# Minibinder mutations against Thermus thermophilus V-type ATP synthase subunit F

Target, subunit F: MAVIADPETAQGFRLAGLEGYGASSAEEAQSLLETLVERGGYALVAVDEALLSDPERAVERLMRGRDLPVLLPIAGLKEAFQGHDVEGYMRELVRKTIGFDIKL

Starting minibinder: MSRREARRVRRRIRRIERDLDYVDEQERESDELYELSKKVKDMIEDDLGDPEAKQLYDPAEKIMSYLKPYKVLLDAAKRDLKIVRRRLRRRLQ

Backbone model:
Amino acid sequence: MAVIADPETAQGFRLAGLEGYGASSAEEAQSLLETLVERGGYALVAVDEALLSDPERAVERLMRGRDLPVLLPIAGLKEAFQGHDVEGYMRELVRKTIGFDIKL
Amino acid sequence: MSRREARRVRRRIRRIERDLDYVDEQERESDELYELSKKVKDMIEDDLGDPEAKQLYDPAEKIMSYLKPYKVLLDAAKRDLKIVRRRLRRRLQ
């Protein structure tokens, strides 16, 4: 796979054909996750989780001695909305407009 | 394979199973949020609702623009997690 994220969420995960990349730090997403674990054939990667700085010690230091990548973390969307209460506002607005409650 | 190495492989499999659960949860939450955002956007386009709702159009579009590729990512991640899990399970045999 791959991905990593940001610059504009790795350009819509490269217009939904994936591989992605981006970064804009956590030291440019740990130097593009050490250049996609030294140019292996992948079997995962992902990332975001606000570009790491620990997520579980970068998944136990990339599963110590390997067997592929894996890695994963992710989660970006929830973080985008938690500070703004956008879901609550949208739910209330939909409720007023349609007349029923929509759960998020 | 040694007993110590087998324990490490089992530990990795358990981690992957937690990751699969995480992906399933993300799929569910993403689907719900996508549908809500679409409803909000459709109502605004149909001029249904509170005038203040119009300020949600751009947020709703941003949410949907993220969630479309995010579903593609979750599908691909689930597939690769299953491949790695299968590989590790075979090492235990």

The site was largely hydrophobic. The binder's first helix lay against target Leu72, Met90, Val94, Ile102 and Leu104, while its second covered target Met1, Phe13, Leu18 and Leu44 and formed a salt bridge with target Asp67. All structures and binding effects described here were computed rather than measured.

## Round 1: Leu36Thr, Val72Tyr

With Leu36Thr and Val72Tyr, the binder ended up with worse predicted binding than the start, which remained the running best. No reliable pose emerged. Binder Leu36 had rested against target Met90, Val94, Ile102 and Leu104, a greasy patch probably ill suited to small, polar threonine. Tyrosine may also have been too bulky where binder Val72 met target Leu18.

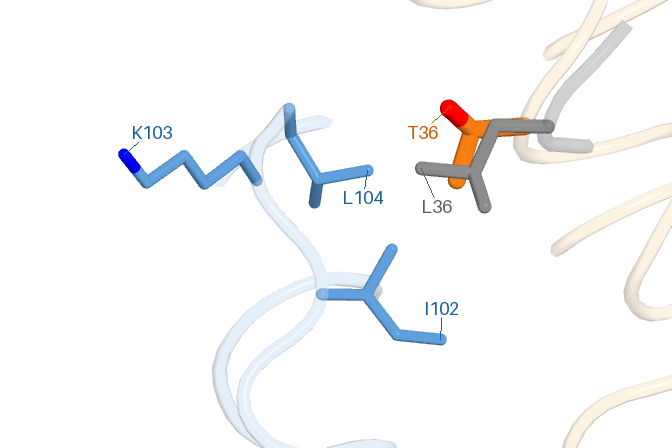
Leu36Thr near target Ile102, Lys103 and Leu104 (blue), with the old side chain (gray) overlaid on the pose of the new one (orange). The close-ups each come from a single predicted structure, whose polar contacts are dashed; the description keeps to bonds found in a majority of the models.

## Round 2: Glu29Leu, Gln55Glu, Pro59Lys, Tyr66Glu

The binder with Glu29Leu, Gln55Glu, Pro59Lys and Tyr66Glu was predicted to outbind the start by a wide margin and became the running best. Binder positions 29, 55 and 59 had lacked steady contacts. In a shifted pose, Leu29 nestled against target Phe81, His84 and Val86, Glu55 touched target Thr97, and Lys59 lay along target Leu93 while hydrogen-bonding to target Thr97. Binder Tyr66 had contacted target Thr9 and Leu77, whereas glutamate only grazed the latter. The newly covered hydrophobic surface plausibly helped, though no mutation was tested alone.

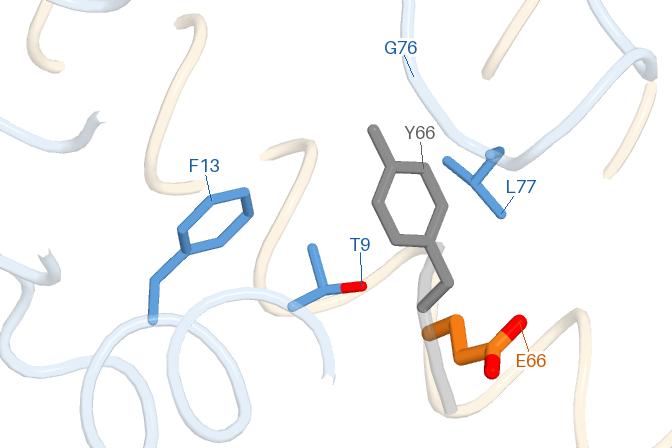
Tyr66Glu with target Thr9, Phe13, Gly76 and Leu77.

## Round 3: Arg12Leu, Arg15Lys, Glu32Arg, Glu55Lys

The predicted effect of Arg12Leu, Arg15Lys, Glu32Arg and Glu55Lys was roughly neutral, so the running best stood. Binder Arg32 replaced a like-charge pairing with a salt bridge to target Glu87. However, binder position 15 traded its salt bridge to target Glu56 and its packing against target Val59 and Met63 for a hydrogen bond to the backbone of target Leu71. Binder position 12 moved from target Met63 to Leu68, and position 55 stayed on target Thr97. Gains and losses may have cancelled.

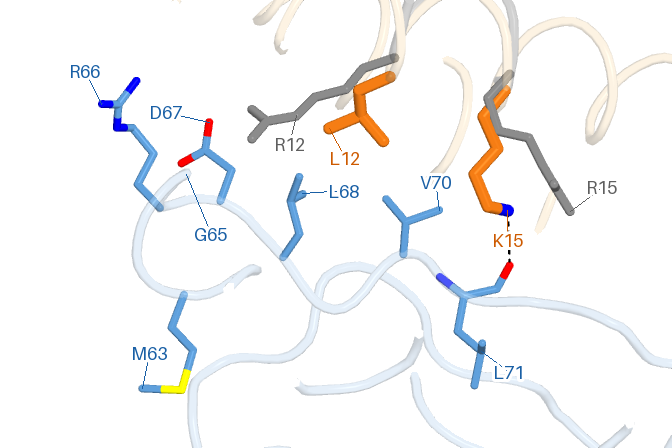
Arg12Leu and Arg15Lys with target Met63, Leu68, Leu71 and their neighbours.

## Round 4: Pro69Tyr, Tyr70Phe

Under Pro69Tyr and Tyr70Phe, the modelled interaction was strongly disfavoured, and the pair was dropped. The variant could not be placed with confidence. Binder Pro69 had touched target Phe13, while binder Tyr70 had sat among target Ile74, Leu77 and Phe81 and hydrogen-bonded to the backbone of target Ala75. Phenylalanine keeps the ring but lacks the hydroxyl, so loss of that bond was a possible cause.

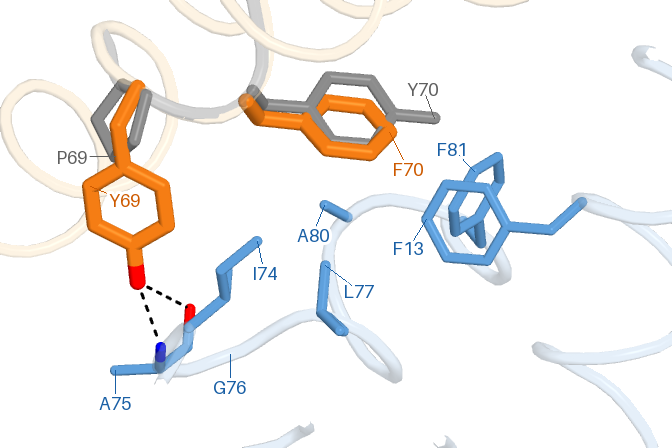
Tyr70Phe and Pro69Tyr near target Phe13, Ala75 and Phe81, with the old binder overlaid on the new pose.

## Round 5: Glu32Phe, Val40Trp, Lys59Asn, Asp80Met

Checked in silico, Glu32Phe, Val40Trp, Lys59Asn and Asp80Met looked like a major downgrade and were not kept. Without a trustworthy pose, the cause stayed uncertain. Tryptophan may have overfilled the space binder Val40 occupied against target Met90, Val94 and Leu104. The set also removed two hydrogen-bonding binder side chains: Lys59, which had reached target Thr97, and Asp80, which had held the backbone of target Met1.

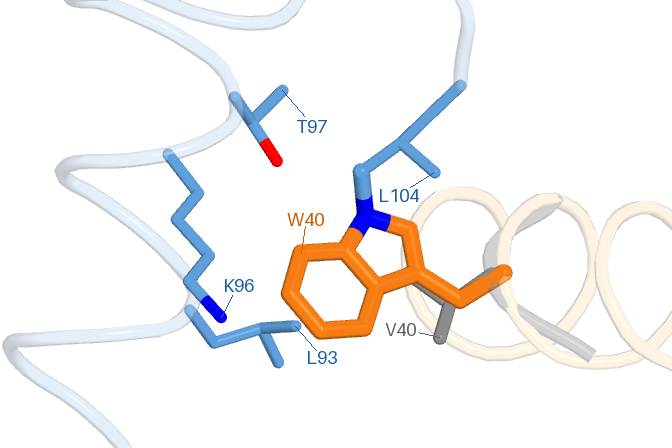
Val40Trp near target Leu93, Lys96, Thr97 and Leu104, with the old binder overlaid on the new pose.

## Round 6: Pro69Tyr, Arg87Met

For the Pro69Tyr and Arg87Met variant, predicted binding strength persisted at about the same level, leaving the running best unchanged. Binder Tyr69 added target Gly12 and Ala16 to proline's contact with target Phe13, and Met87 settled against target Leu68, which arginine had only brushed. Contacts lost elsewhere, with target Phe81 and His84, may have offset this. Tolerance of Pro69Tyr here pointed to Tyr70Phe as the likelier problem in round 4.

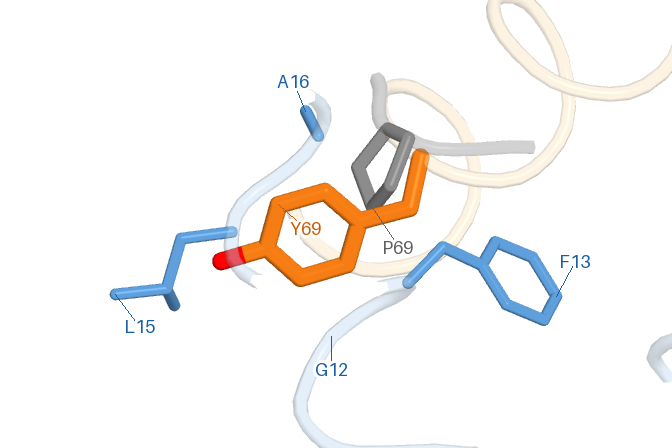
Pro69Tyr with target Gly12, Phe13, Leu15 and Ala16.

## Round 7: Arg12Asn, Leu56Ile, Leu81Phe, Val84Tyr

As for Arg12Asn, Leu56Ile, Leu81Phe and Val84Tyr, the binder ended up with far worse predicted binding, and the set was discarded. There was no dependable pose. Binder Leu81 and Val84 had fitted against target Leu44 and Val70 respectively, where aromatic rings may have lacked room. The other mutations could have disturbed binder position 12 on target Met63, or position 56 on target Val94, Thr97 and Ile98.

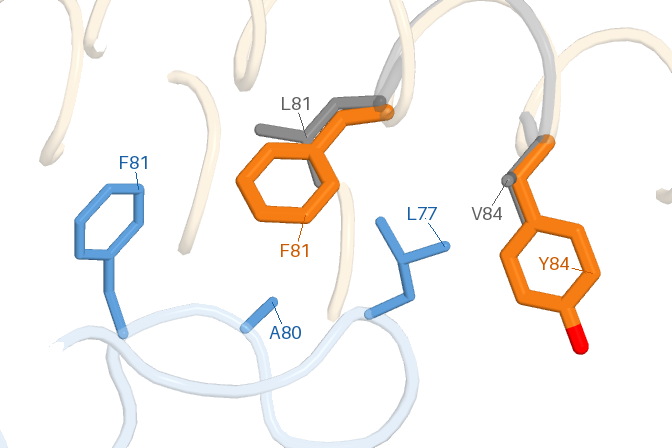
Leu81Phe and Val84Tyr near target Leu77, Ala80 and Phe81, with the old binder overlaid on the new pose.

## Round 8: Leu29Ile

The binder with Leu29Ile underperformed the running best in the prediction, so leucine stayed. Leucine had spanned target Phe81, His84 and Val86, but isoleucine reached only Phe81. Both are hydrophobic and equal in size, so this lone mutation suggested that shape mattered: isoleucine branches closer to the backbone and is more constrained in a helix.

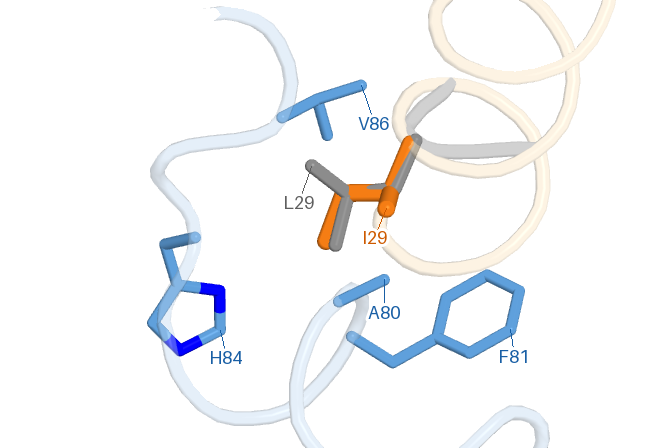
Leu29Ile with target Ala80, Phe81, His84 and Val86.

## Round 9: Glu32Arg, Glu52Lys

The computed effect of Glu32Arg and Glu52Lys on binding was an improvement, and both entered the running best. Binder Glu32 had held a negative charge close to target Glu87; arginine made a salt bridge there and kept the contact with target Val86. Binder position 52 touched target Ile98 before and after, and binder Lys39 gained a hydrogen bond to the backbone of target Leu104. Turning repulsion into attraction was a plausible explanation, although Glu32Arg was not isolated and had brought no net gain among the mutations of round 3.

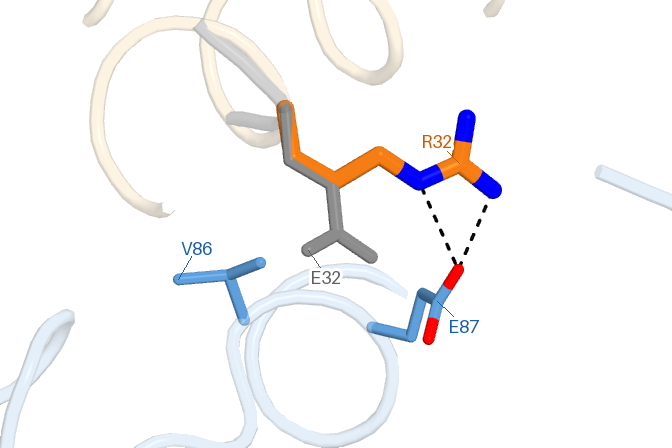
Glu32Arg with target Val86 and Glu87.

## Round 10: Arg12Lys, Arg15Lys, Pro69Ala, Arg87Ala

Under Arg12Lys, Arg15Lys, Pro69Ala and Arg87Ala, interaction with the target was predicted to be disfavoured, and none was retained. Binder position 12 left target Met63, and Lys15 again bonded to the backbone of target Leu71 instead of pairing with target Glu56. Charge alone apparently could not replace arginine's reach. Binder Ala69 still touched target Phe13, but Ala87 had no steady partner, and binder Tyr70 lost its hydrogen bond to target Ala75.

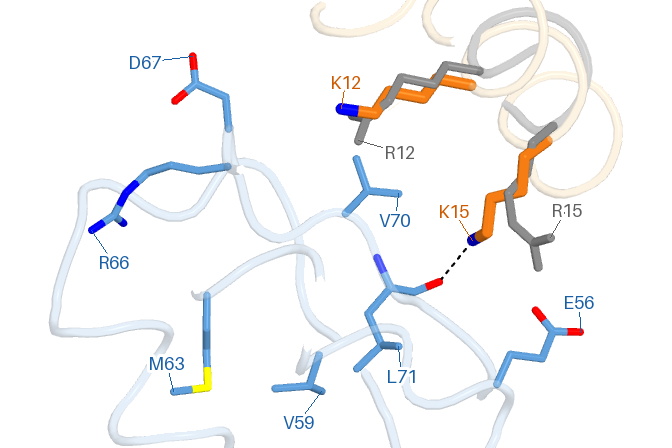
Arg15Lys and Arg12Lys with target Glu56, Val59, Met63, Asp67 and Leu71.

## Round 11: Lys59Thr, Tyr70Phe

Checked in silico, Lys59Thr and Tyr70Phe looked like a large downgrade and were left behind. Binder Thr59 kept the contact with target Leu93 but lost the hydrogen bond to target Thr97. The pose shifted, and binder Phe70, with no bond to target Ala75, lay against target Phe13, Leu18, Lys78, Glu79 and Ala80. Both variants carrying Tyr70Phe had now fared far worse, implicating the hydroxyl without isolating it.

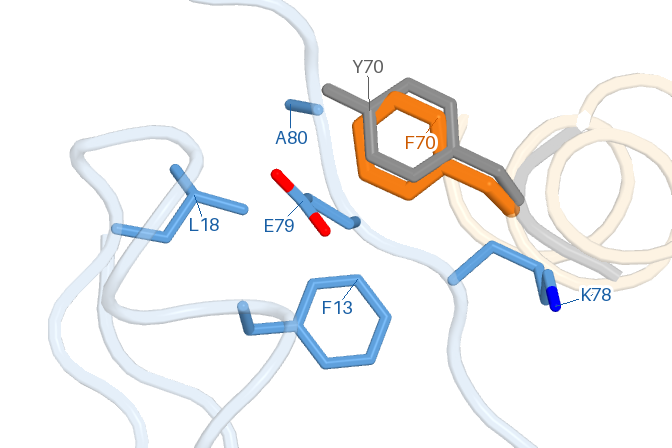
Tyr70Phe near target Phe13, Leu18 and Lys78 to Ala80, with the old binder overlaid on the new pose.

## Round 12: Leu88Phe

For the Leu88Phe variant, predicted binding strength grew slightly, making it the running best. Leucine had only skimmed target Asp67, whereas phenylalanine packed against it. The larger ring probably covered a little more surface, a modest benefit beside a charged residue.

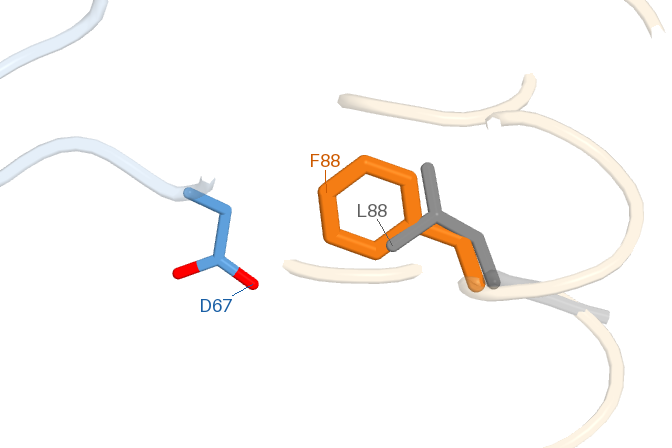
Leu88Phe with target Asp67.

## Round 13: Arg12Leu, Gln26Arg, Glu55Lys, Pro69Val

With Arg12Leu, Gln26Arg, Glu55Lys and Pro69Val, the binder ended up binding worse in the model, and the running best held. Binder Arg12 had contacted target Met63 and hydrogen-bonded to the backbone of target Arg66 and Asp67; leucine, whose side chain cannot form such bonds, merely grazed target Arg61. Binder Arg15 also lost its salt bridge and approached the like charge of target Arg61. These losses seemingly outweighed a new hydrogen bond from binder Arg26 to the backbone of target Phe81 and firmer packing of binder Val69 against target Gly12 and Phe13.

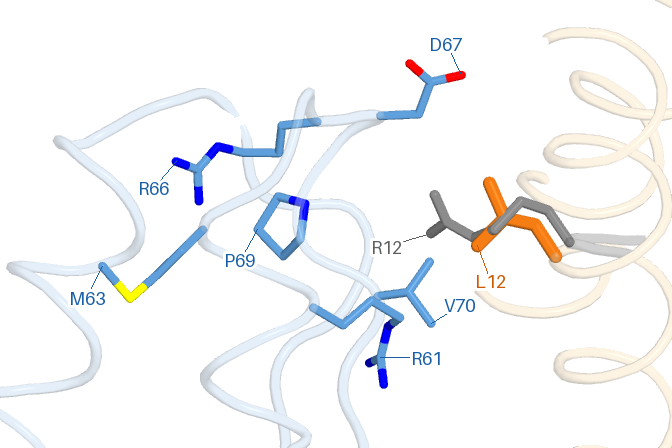
Arg12Leu with target Arg61, Met63, Arg66 and Asp67.

## Round 14: Gln26Met, Met43Glu

The binder with Gln26Met and Met43Glu roughly matched the running best in predicted binding and did not replace it. Binder Met26 sat more firmly against target Phe81 than glutamine had, and binder Glu43 kept methionine's contact with target Ile102. Other contacts came and went without clearly explaining the tie.

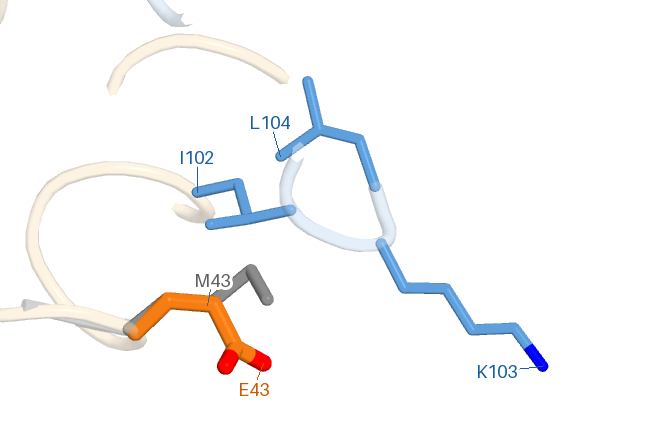
Met43Glu with target Ile102, Lys103 and Leu104.

## Glu29Leu, Glu32Arg, Glu52Lys, Gln55Glu, Pro59Lys, Tyr66Glu and Leu88Phe together

The best design overall combined the mutations of rounds 2, 9 and 12. It had a confidently modelled interface and was predicted to bind far better than the start.

Final minibinder: MSRREARRVRRRIRRIERDLDYVDEQERLSDRLYELSKKVKDMIEDDLGDPKAKELYDKAEKIMSELKPYKVLLDAAKRDLKIVRRRFRRRLQ

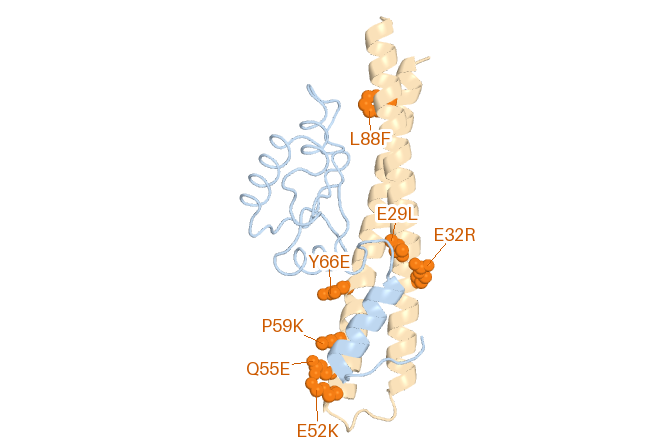
The final complex, with the target pale blue, the binder pale orange and the mutated side chains as orange spheres.

## What the target wanted from a binder

The predictions favoured well-fitted aliphatic side chains on the hydrophobic surfaces: binder Leu29 against target Phe81 and Val86, Leu36 and Val40 against target Met90 and Leu104, Leu56 against target Val94 and Ile98, Leu73 against target Phe13, and Leu81 and Val84 against target Leu44 and Val70. Phenylalanine at binder position 88 added a little.

They also favoured keeping hydrogen bonds from binder Tyr70 to the backbone of target Ala75, Lys59 to target Thr97, and Asp80 to the backbone of target Met1. Arginine appeared to suit binder position 12, beside the target loop at Arg66 and Asp67, and positions 15 and 32, opposite target Glu56 and Glu87.

The clearest thing to avoid was isoleucine at binder position 29. Evidence from combined mutations also counted against threonine at binder position 36, bulky aromatics at 40, 72, 81 and 84, shorter side chains at 59, removal of the Tyr70 hydroxyl, and a negative charge facing target Glu87.